The target is a DUF2251 domain-containing protein from Chryseobacterium.

Target sequence: MSETKYLFAENNGLYDEGDDEDLKYFRPLDYPTPESYVGFIITPDTIGESLYYMSISDYELNNLDLDYEGYTQMALEARVFNHWQRVLLYYMDGEGIGSVETETFKTEMPKIFPDWTWENFIAKFESLRLSNKDK

Starting binder sequence: MSKKEEERIKRFRELALEALNVLRGLQKIAFATGDFELLRKQFDEIEDAIQTKDNKILEKVLKKYEKYIKEMEKKLSQ

Here is the predicted structure of the unmutated complex.
């Protein structure tokens, strides 16, 4: 159970969980929910360009493939709908976290914002992905 | 780039992140009230303010909506 793992932590569970060295270098800048964070990985030698999503349920750092500006633009395109970061992760991976959130997102967004489409959302994401910028 | 311009851009980035929190607050209120037409107008105004890249314009819009959110959260909590 994720609660058991959290309870065994010798800290508050955010920065030195021990399983991923990058966690100690994770610098949150956005807090989408009380249980999730988005931030940079900043080591003594480097500042990564990409933002990472992390949930305290597993403490895994997930690459969003967006820099600061790309992240804020995609947040606007998603109308900050709950768990939109997981929607992007699921889109990129095709499995894993974000499956349920993606179905909810695609169903609810057109009801609230009639001009919103999944196709436009994904096209915008692909235009902003760091992995596509150097092409 | 001058130091003054660097500070202006840094401030704008901070305000853009604050805007995301404001939008989350507005969305929560809209789900509680059912007034999604208002939410769309609020979103458009904040998005327009962000697109100006003007700290004063964005700050003004965010302060207005932060006040609105506090008032509505008080009403809804009764």
């Amino acid at each position: 159970m994720s609660e058991t793992k959290y309870l065994f932590a010798e800290n508050n569970g955010l920065y030195d969980e021990g399983d991923d060295e990058d966690l100690k270098y994770f610098r949150p800048l956005d807090y989408p929910t009380p249980e999730s964070y988005v931030g940079f990985i900043i080591t003594p030698d480097t500042i990564g360009e990409s933002l990472y999503y992390m949930s305290i349920s597993d403490y895994e750092l997930n690459n969003l493939d967006l820099d600061y500006e790309g992240y804020t633009q995609m947040a606007l395109e998603a109308r900050v709908f709950n768990h939109w970061q997981r929607v992007l992760l699921y889109y990129m991976d095709g499995e894993g976290i974000g499956s349920v959130e993606t179905e909810t997102f695609k169903t609810e967004m057109p009801k609230i914002f009639p001009d919103w489409t999944w196709e436009n959302f994904i096209a915008k994401f692909e235009s902003l992905r760091l992995s596509n910028k150097d092409k | 780039m001058s130091k003054k311009e660097e500070e202006r851009i840094k401030r704008f980035r901070e305000l853009a992140l604050e805007a995301l929190n404001v939008l989350r607050g507005l969305q929560k209120i809209a789900f509680a009230t059912g007034d999604f037409e208002l939410l769309r107008k609020q979103f458009d105004e904040i998005e327009d303010a962000i697109q100006t890249k003007d700290n004063k314009i964005l700050e003004k819009v965010l302060k207005k909506y932060e006040k609105y959110i506090k008032e509505m959260e008080k009403k809804l909590s009764q």

All structures here are computed, and the effects on binding are predictions drawn from them, untested by experiment.

What happens if L20Q puts a polar glutamine in the binder's first helix?

Prediction: Binding is weaker than in the starting design. The binder's Leu20 rests against the target's Ala75 and Val80, and with glutamine there the binder cannot be placed with confidence. These nonpolar side chains offer an amide no hydrogen bonds, so burying it is probably costly. Leu20 stays.

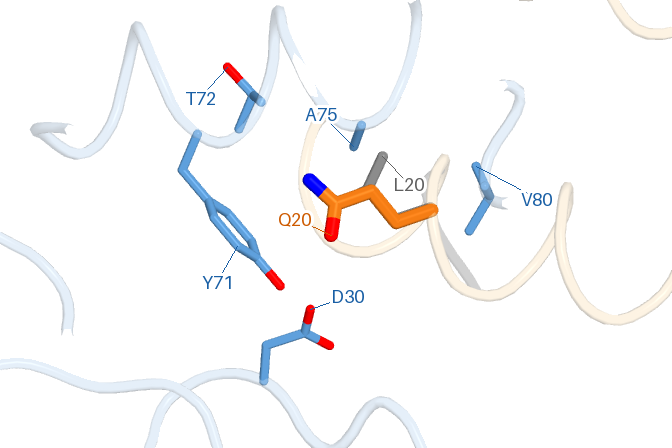
L20Q, with the old side chain in gray, the new one in orange, and target residues including Ala75 and Val80 in blue. Here and below, any dashes link polar atoms that lie close in one sampled model; some don't hold up in repeat predictions, and the text doesn't count them.

One turn earlier in that helix, how does L17Y fare?

Prediction: It scores far below the starting design and is dropped. The binder's Leu17 lies against the target's Leu29 and Tyr68, whereas the tyrosine design has no reliable bound arrangement. A rigid ring tipped with a hydroxyl may be too large or too polar for the space leucine occupies.

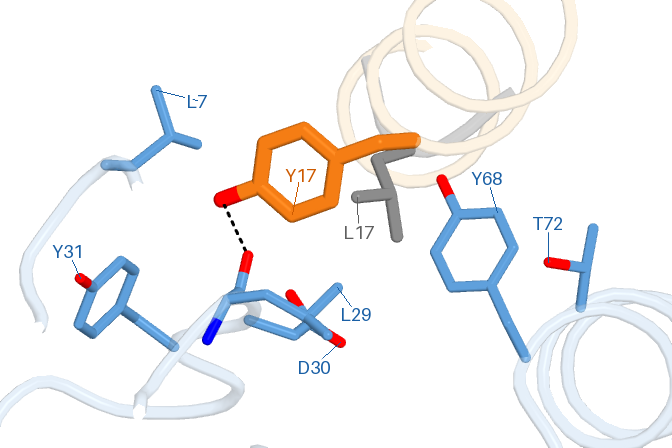
L17Y among target residues including Leu29, Asp30 and Tyr68.

What does a positive charge do in the first helix, as L23R?

Prediction: Binding is much weaker, so Leu23 is retained. This binder leucine makes a hydrophobic contact with the target's Val80. With arginine, it is unclear how the binder sits, plausibly because a charged group must give up water to approach a nonpolar surface.

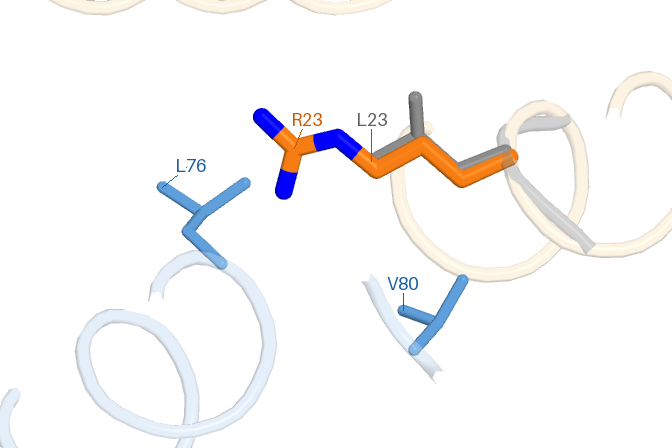
L23R, overlaid on the earlier design's pose, with the target's Leu76 and Val80.

And if R24F trades the neighboring charge for an aromatic ring?

Prediction: This design scores far below the starting one and is set aside. The binder's Arg24 forms a salt bridge with the target's Asp30 while also leaning on Val80. Phenylalanine could supply nonpolar surface but cannot pair with a carboxylate, which may be why no convincing complex emerges.

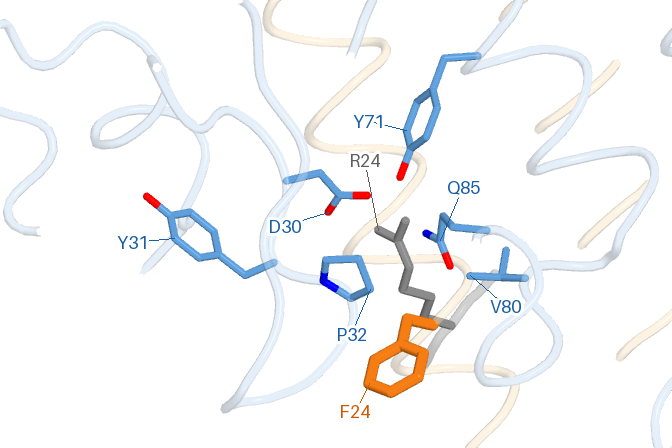
R24F beside target residues including Asp30, Pro32 and Val80.

Back at binder position 23, what comes of the large, uncharged side chain in L23W?

Prediction: The replacement is expected to diminish binding sharply. Leucine's contact with the target's Val80 gives way to an uncertain placement of the binder. Since arginine and tryptophan both do badly, charge alone cannot be the explanation; both are larger than leucine, suggesting limited room. Leu23 remains.

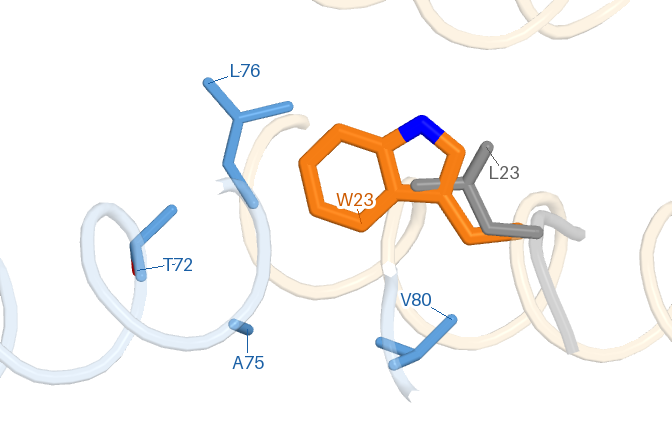
L23W with the target's Thr72, Ala75, Leu76 and Val80.

Turning to the binder's second helix, what is the effect of F43E?

Prediction: Binding is far weaker, and Phe43 is kept. Its ring sits against the target's Leu76 and Arg79. Glutamate might in principle pair with that arginine, but the design finds no dependable binding position. The site seems to need a broad nonpolar face, which can lie along an arginine as well as a leucine.

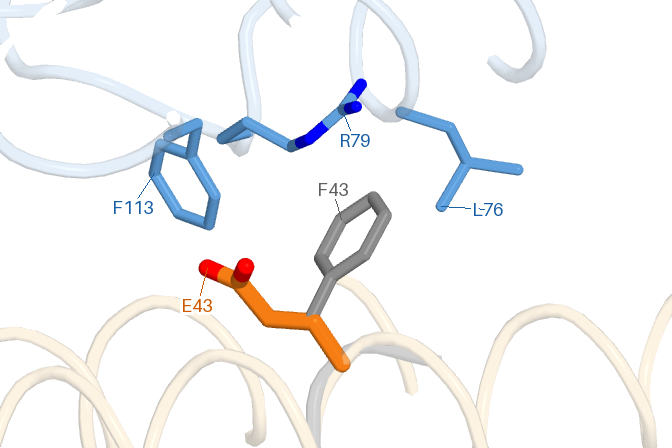
F43E, superimposed on the earlier design's pose, with the target's Leu76, Arg79 and Phe113.

How does a polar ring serve at binder position 24, with R24H?

Prediction: It scores below the starting design, which is still the best design so far. Arginine's contacts with the target's Asp30 and Val80 have no clear successors, as the modeled complex is unreliable. Histidine can form hydrogen bonds, perhaps explaining a smaller penalty than phenylalanine's, but it is shorter than arginine and mostly uncharged at neutral pH.

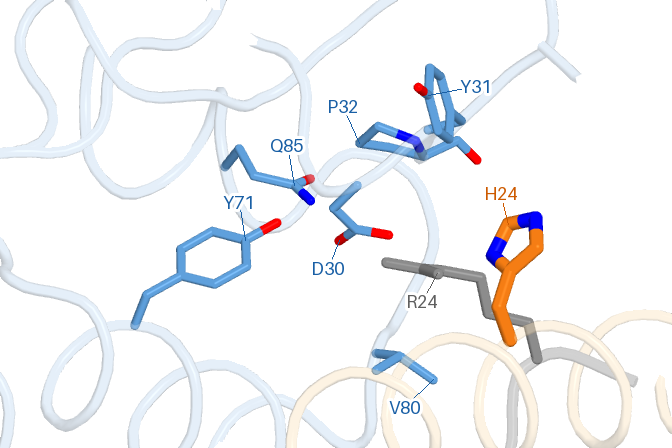
R24H near target residues including Asp30, Tyr31 and Val80.

What about F12H, toward the start of the binder's first helix?

Prediction: Binding is much stronger, making this the best design so far. Neither Phe12 nor His12 keeps a steady contact with the target. Farther along the helix, however, the binder's Gln27 gains a hydrogen bond to the backbone of the target's Arg79. The helix may settle differently, though the contacts do not show how position 12 brings about so large a gain. His12 is carried forward.

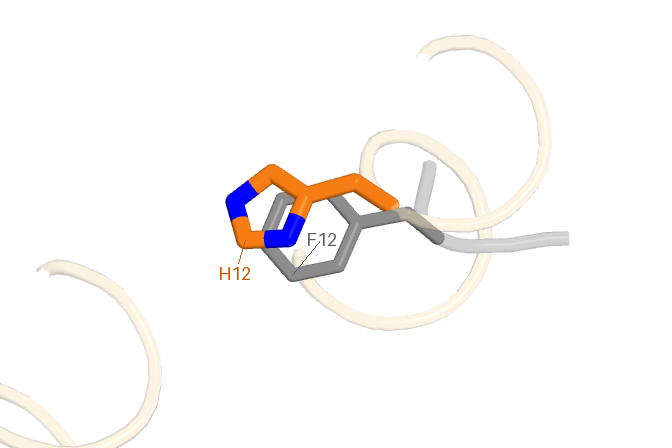
F12H, with no target residue near enough to be drawn.

With His12 in place, what follows from a neutral amide in the second helix, F43Q?

Prediction: The design falls far below the best design so far. Where the binder's Phe43 meets the target's Leu76 and Arg79, glutamine yields no trustworthy fit. Taken with glutamate, this suggests that the trouble lies in losing the large hydrophobic ring, whether or not a charge is added. Phe43 stays.

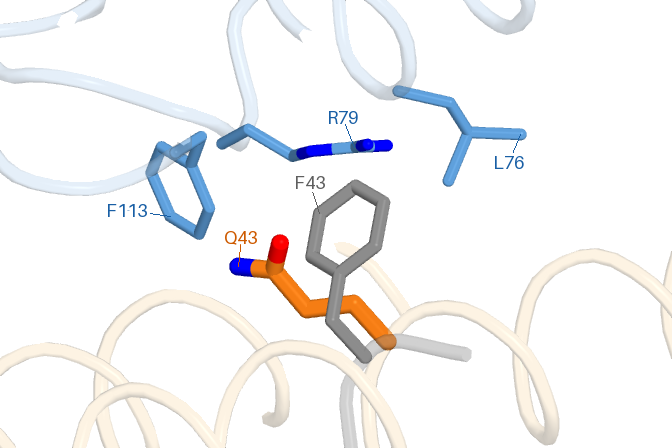
F43Q alongside the target's Leu76, Arg79 and Phe113.

What if Q27N shortens an amide side chain in the first helix by one carbon?

Prediction: The replacement is expected to boost binding, and Asn27 joins His12 in the best design so far. The binder's Asn27 preserves the hydrogen bond to the backbone of the target's Arg79 and adds one to the backbone of Val80. Meanwhile, the binder's Arg24 loses a contact with the target's Pro32. The shorter side chain probably presents its amide at a more suitable distance, with less flexibility to give up on binding.

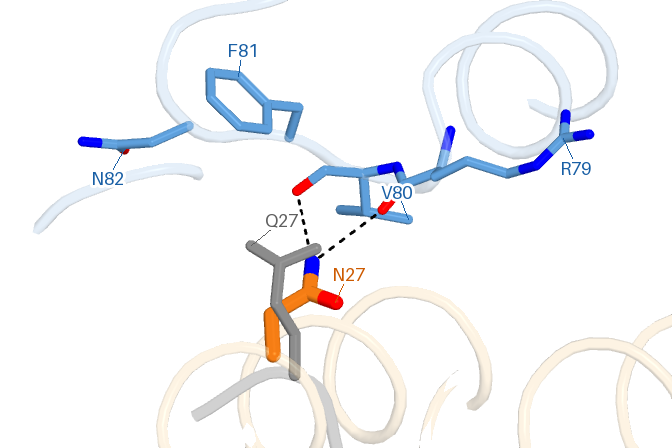
Q27N with the target's Arg79, Val80, Phe81 and Asn82.

How does the binder respond to I50P, late in its second helix?

Prediction: Binding is much weaker, so Ile50 is retained. Isoleucine touches the target's Leu76, while the proline design has no well-defined place on the target. Proline lacks the backbone NH that helical hydrogen bonding requires, so it may distort the helix as well as remove a hydrophobic contact.

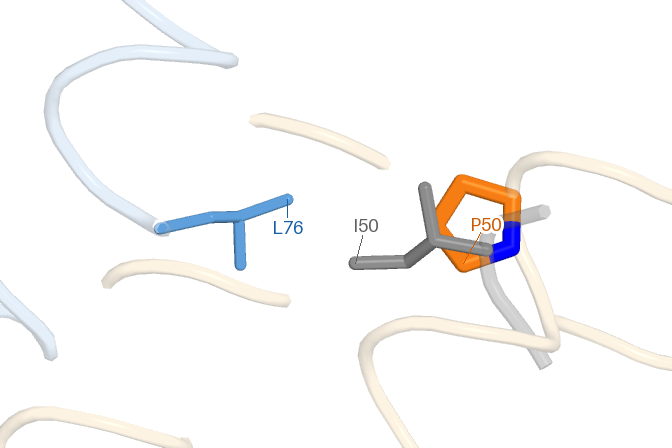
I50P next to the target's Leu76.

At binder position 20, what does the smaller, branched side chain of L20V bring?

Prediction: It scores above the best design so far, and Val20 is adopted. In the preceding design, Leu20 contacts the target's Ala75 but no longer Val80; valine meets both. Elsewhere, the binder's Arg13, Ala16 and Leu17 gain contacts with the target's Glu69, Thr72 and Asp30, respectively. In exchange, the binder's Asn27 gives up its hydrogen bond to the target's Val80, and the binder's Arg40 parts from the target's Pro114. Valine may let this stretch of helix sit closer while keeping the nonpolar character that glutamine lacks.

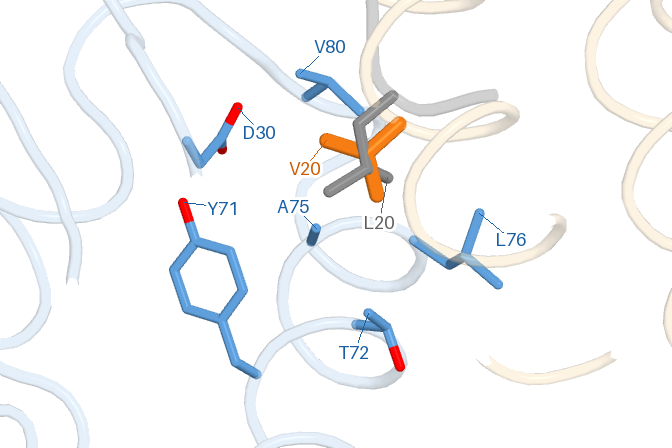
L20V among target residues including Thr72, Ala75 and Val80.

Does it matter which positive residue occupies binder position 24, as in R24K?

Prediction: Binding is weaker with lysine, and Arg24 remains. In the best design so far, arginine pairs with the target's Asp30 and touches Val80 and, once again, Pro32. Lysine keeps the salt bridge and the Val80 contact and adds a hydrogen bond to the backbone of the target's Tyr31, but loses Pro32. Charge alone appears insufficient; arginine's broad, flat end may suit this surface better.

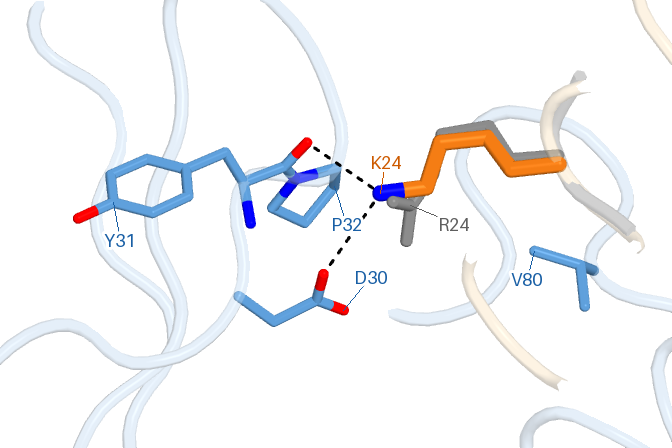
R24K with the target's Asp30, Tyr31, Pro32 and Val80.

What changes when F36M swaps a ring for a flexible chain in the second helix?

Prediction: Binding is about the same. Both Phe36 and Met36 on the binder rest against the target's Ile112, suggesting that this contact needs nonpolar surface more than it needs an aromatic ring. The best design so far keeps Phe36.

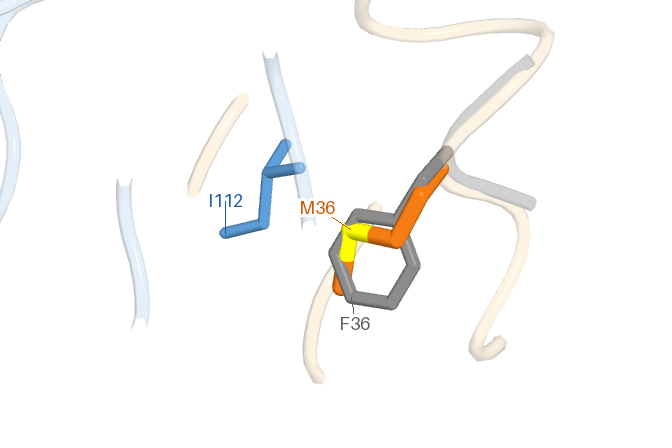
F36M beside the target's Ile112.

Now that the binder carries Val20, what happens if N27Q restores the original glutamine?

Prediction: The reversal is expected to diminish binding greatly, so Asn27 stays. Asparagine hydrogen-bonds to the backbone of the target's Arg79, but glutamine now only grazes the target's Val80, Phe81 and Asn82. Glutamine does make the Arg79 bond in the design with His12 and Leu20, so its fit seems to depend on the surroundings. Asparagine is favored in both settings.

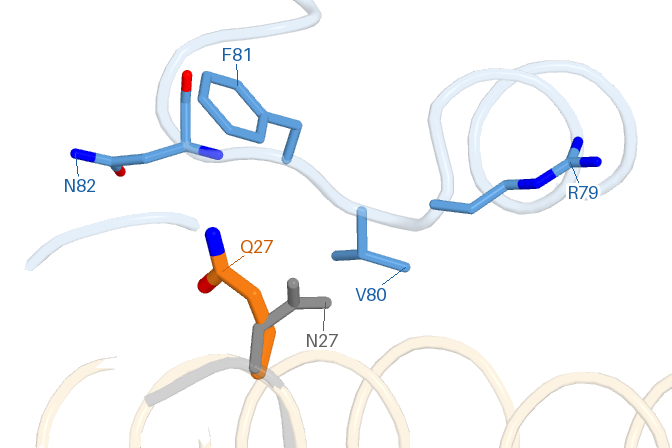
N27Q near the target's Arg79, Val80, Phe81 and Asn82.

What does a charge reversal in the binder's third helix, K63D, do?

Prediction: The design scores roughly level with the best design so far. Neither lysine nor aspartate has a lasting contact with the target, which probably explains why the sign of the charge matters little here. Lys63 is retained.

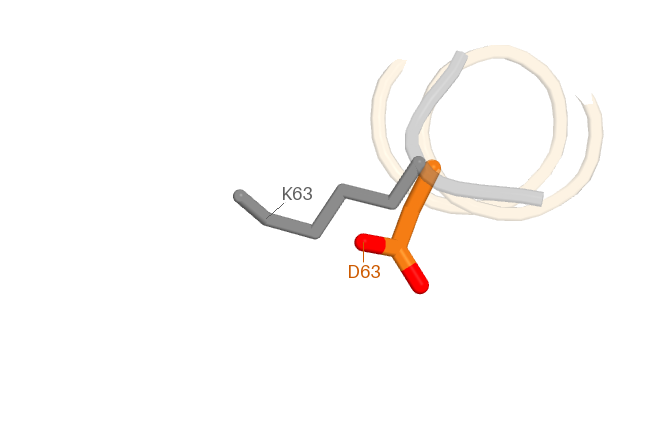
K63D, with no target residue within drawing range.

How does an aromatic side chain fare at position 21 of the first helix, with N21Y?

Prediction: Binding is essentially unchanged, and the replacement is not carried forward. The binder's Asn21 only brushes the target's Asp30, whereas Tyr21 lies against it and hydrogen-bonds to the backbone of the target's Leu29. However, the binder's Leu17 loses its own contact with Asp30, so gain and loss may cancel.

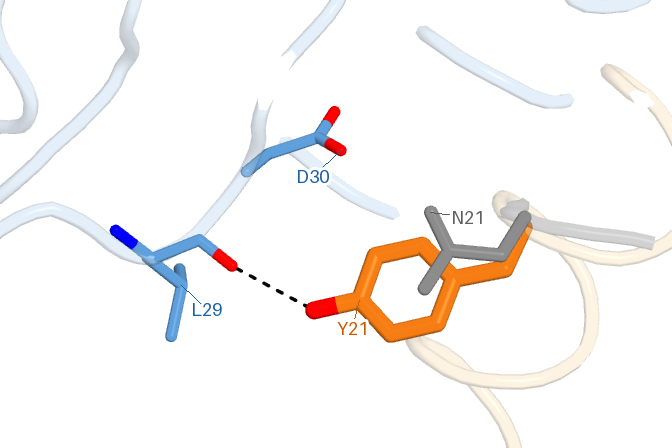
N21Y with the target's Leu29 and Asp30.

The best design overall combines F12H, L20V and Q27N. Its predicted binding is much stronger than the starting design's, and its interface is modeled with confidence.

Final binder sequence: MSKKEEERIKRHRELALEAVNVLRGLNKIAFATGDFELLRKQFDEIEDAIQTKDNKILEKVLKKYEKYIKEMEKKLSQ

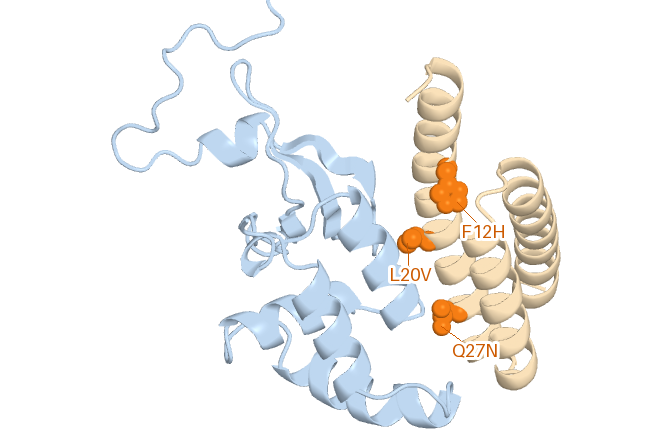
The whole final complex, with the target in pale blue, the binder in pale orange, and the side chains changed by F12H, L20V and Q27N as orange spheres.

What, then, does this target want from a binder? Along the binder's first helix, the predictions favor nonpolar side chains of modest size: Leu17 against the target's Leu29 and Tyr68, Val20 against Ala75 and Val80, and Leu23 against Val80. Beside these, they favor particular polar residues: arginine at binder position 24 to pair with the target's Asp30, and asparagine at 27 to reach the backbone of the target's Arg79. Histidine is strongly preferred to phenylalanine at 12, for reasons the contacts leave open.

On the second helix, the predictions favor keeping Phe43 against the target's Leu76, Arg79 and Phe113, and Ile50 against Leu76. Either phenylalanine or methionine at binder position 36 serves the target's Ile112. The binder's Phe31, Leu39 and Arg40 also cover the target's Ile112 and Phe113 patch, and its Arg13 forms a salt bridge with the target's Glu69, though no replacement tests these positions.

The predictions weigh against polar or bulky replacements in the leucine and valine contacts of the first helix, giving up arginine at 24, lengthening the amide at 27, a polar side chain at 43, and proline at 50.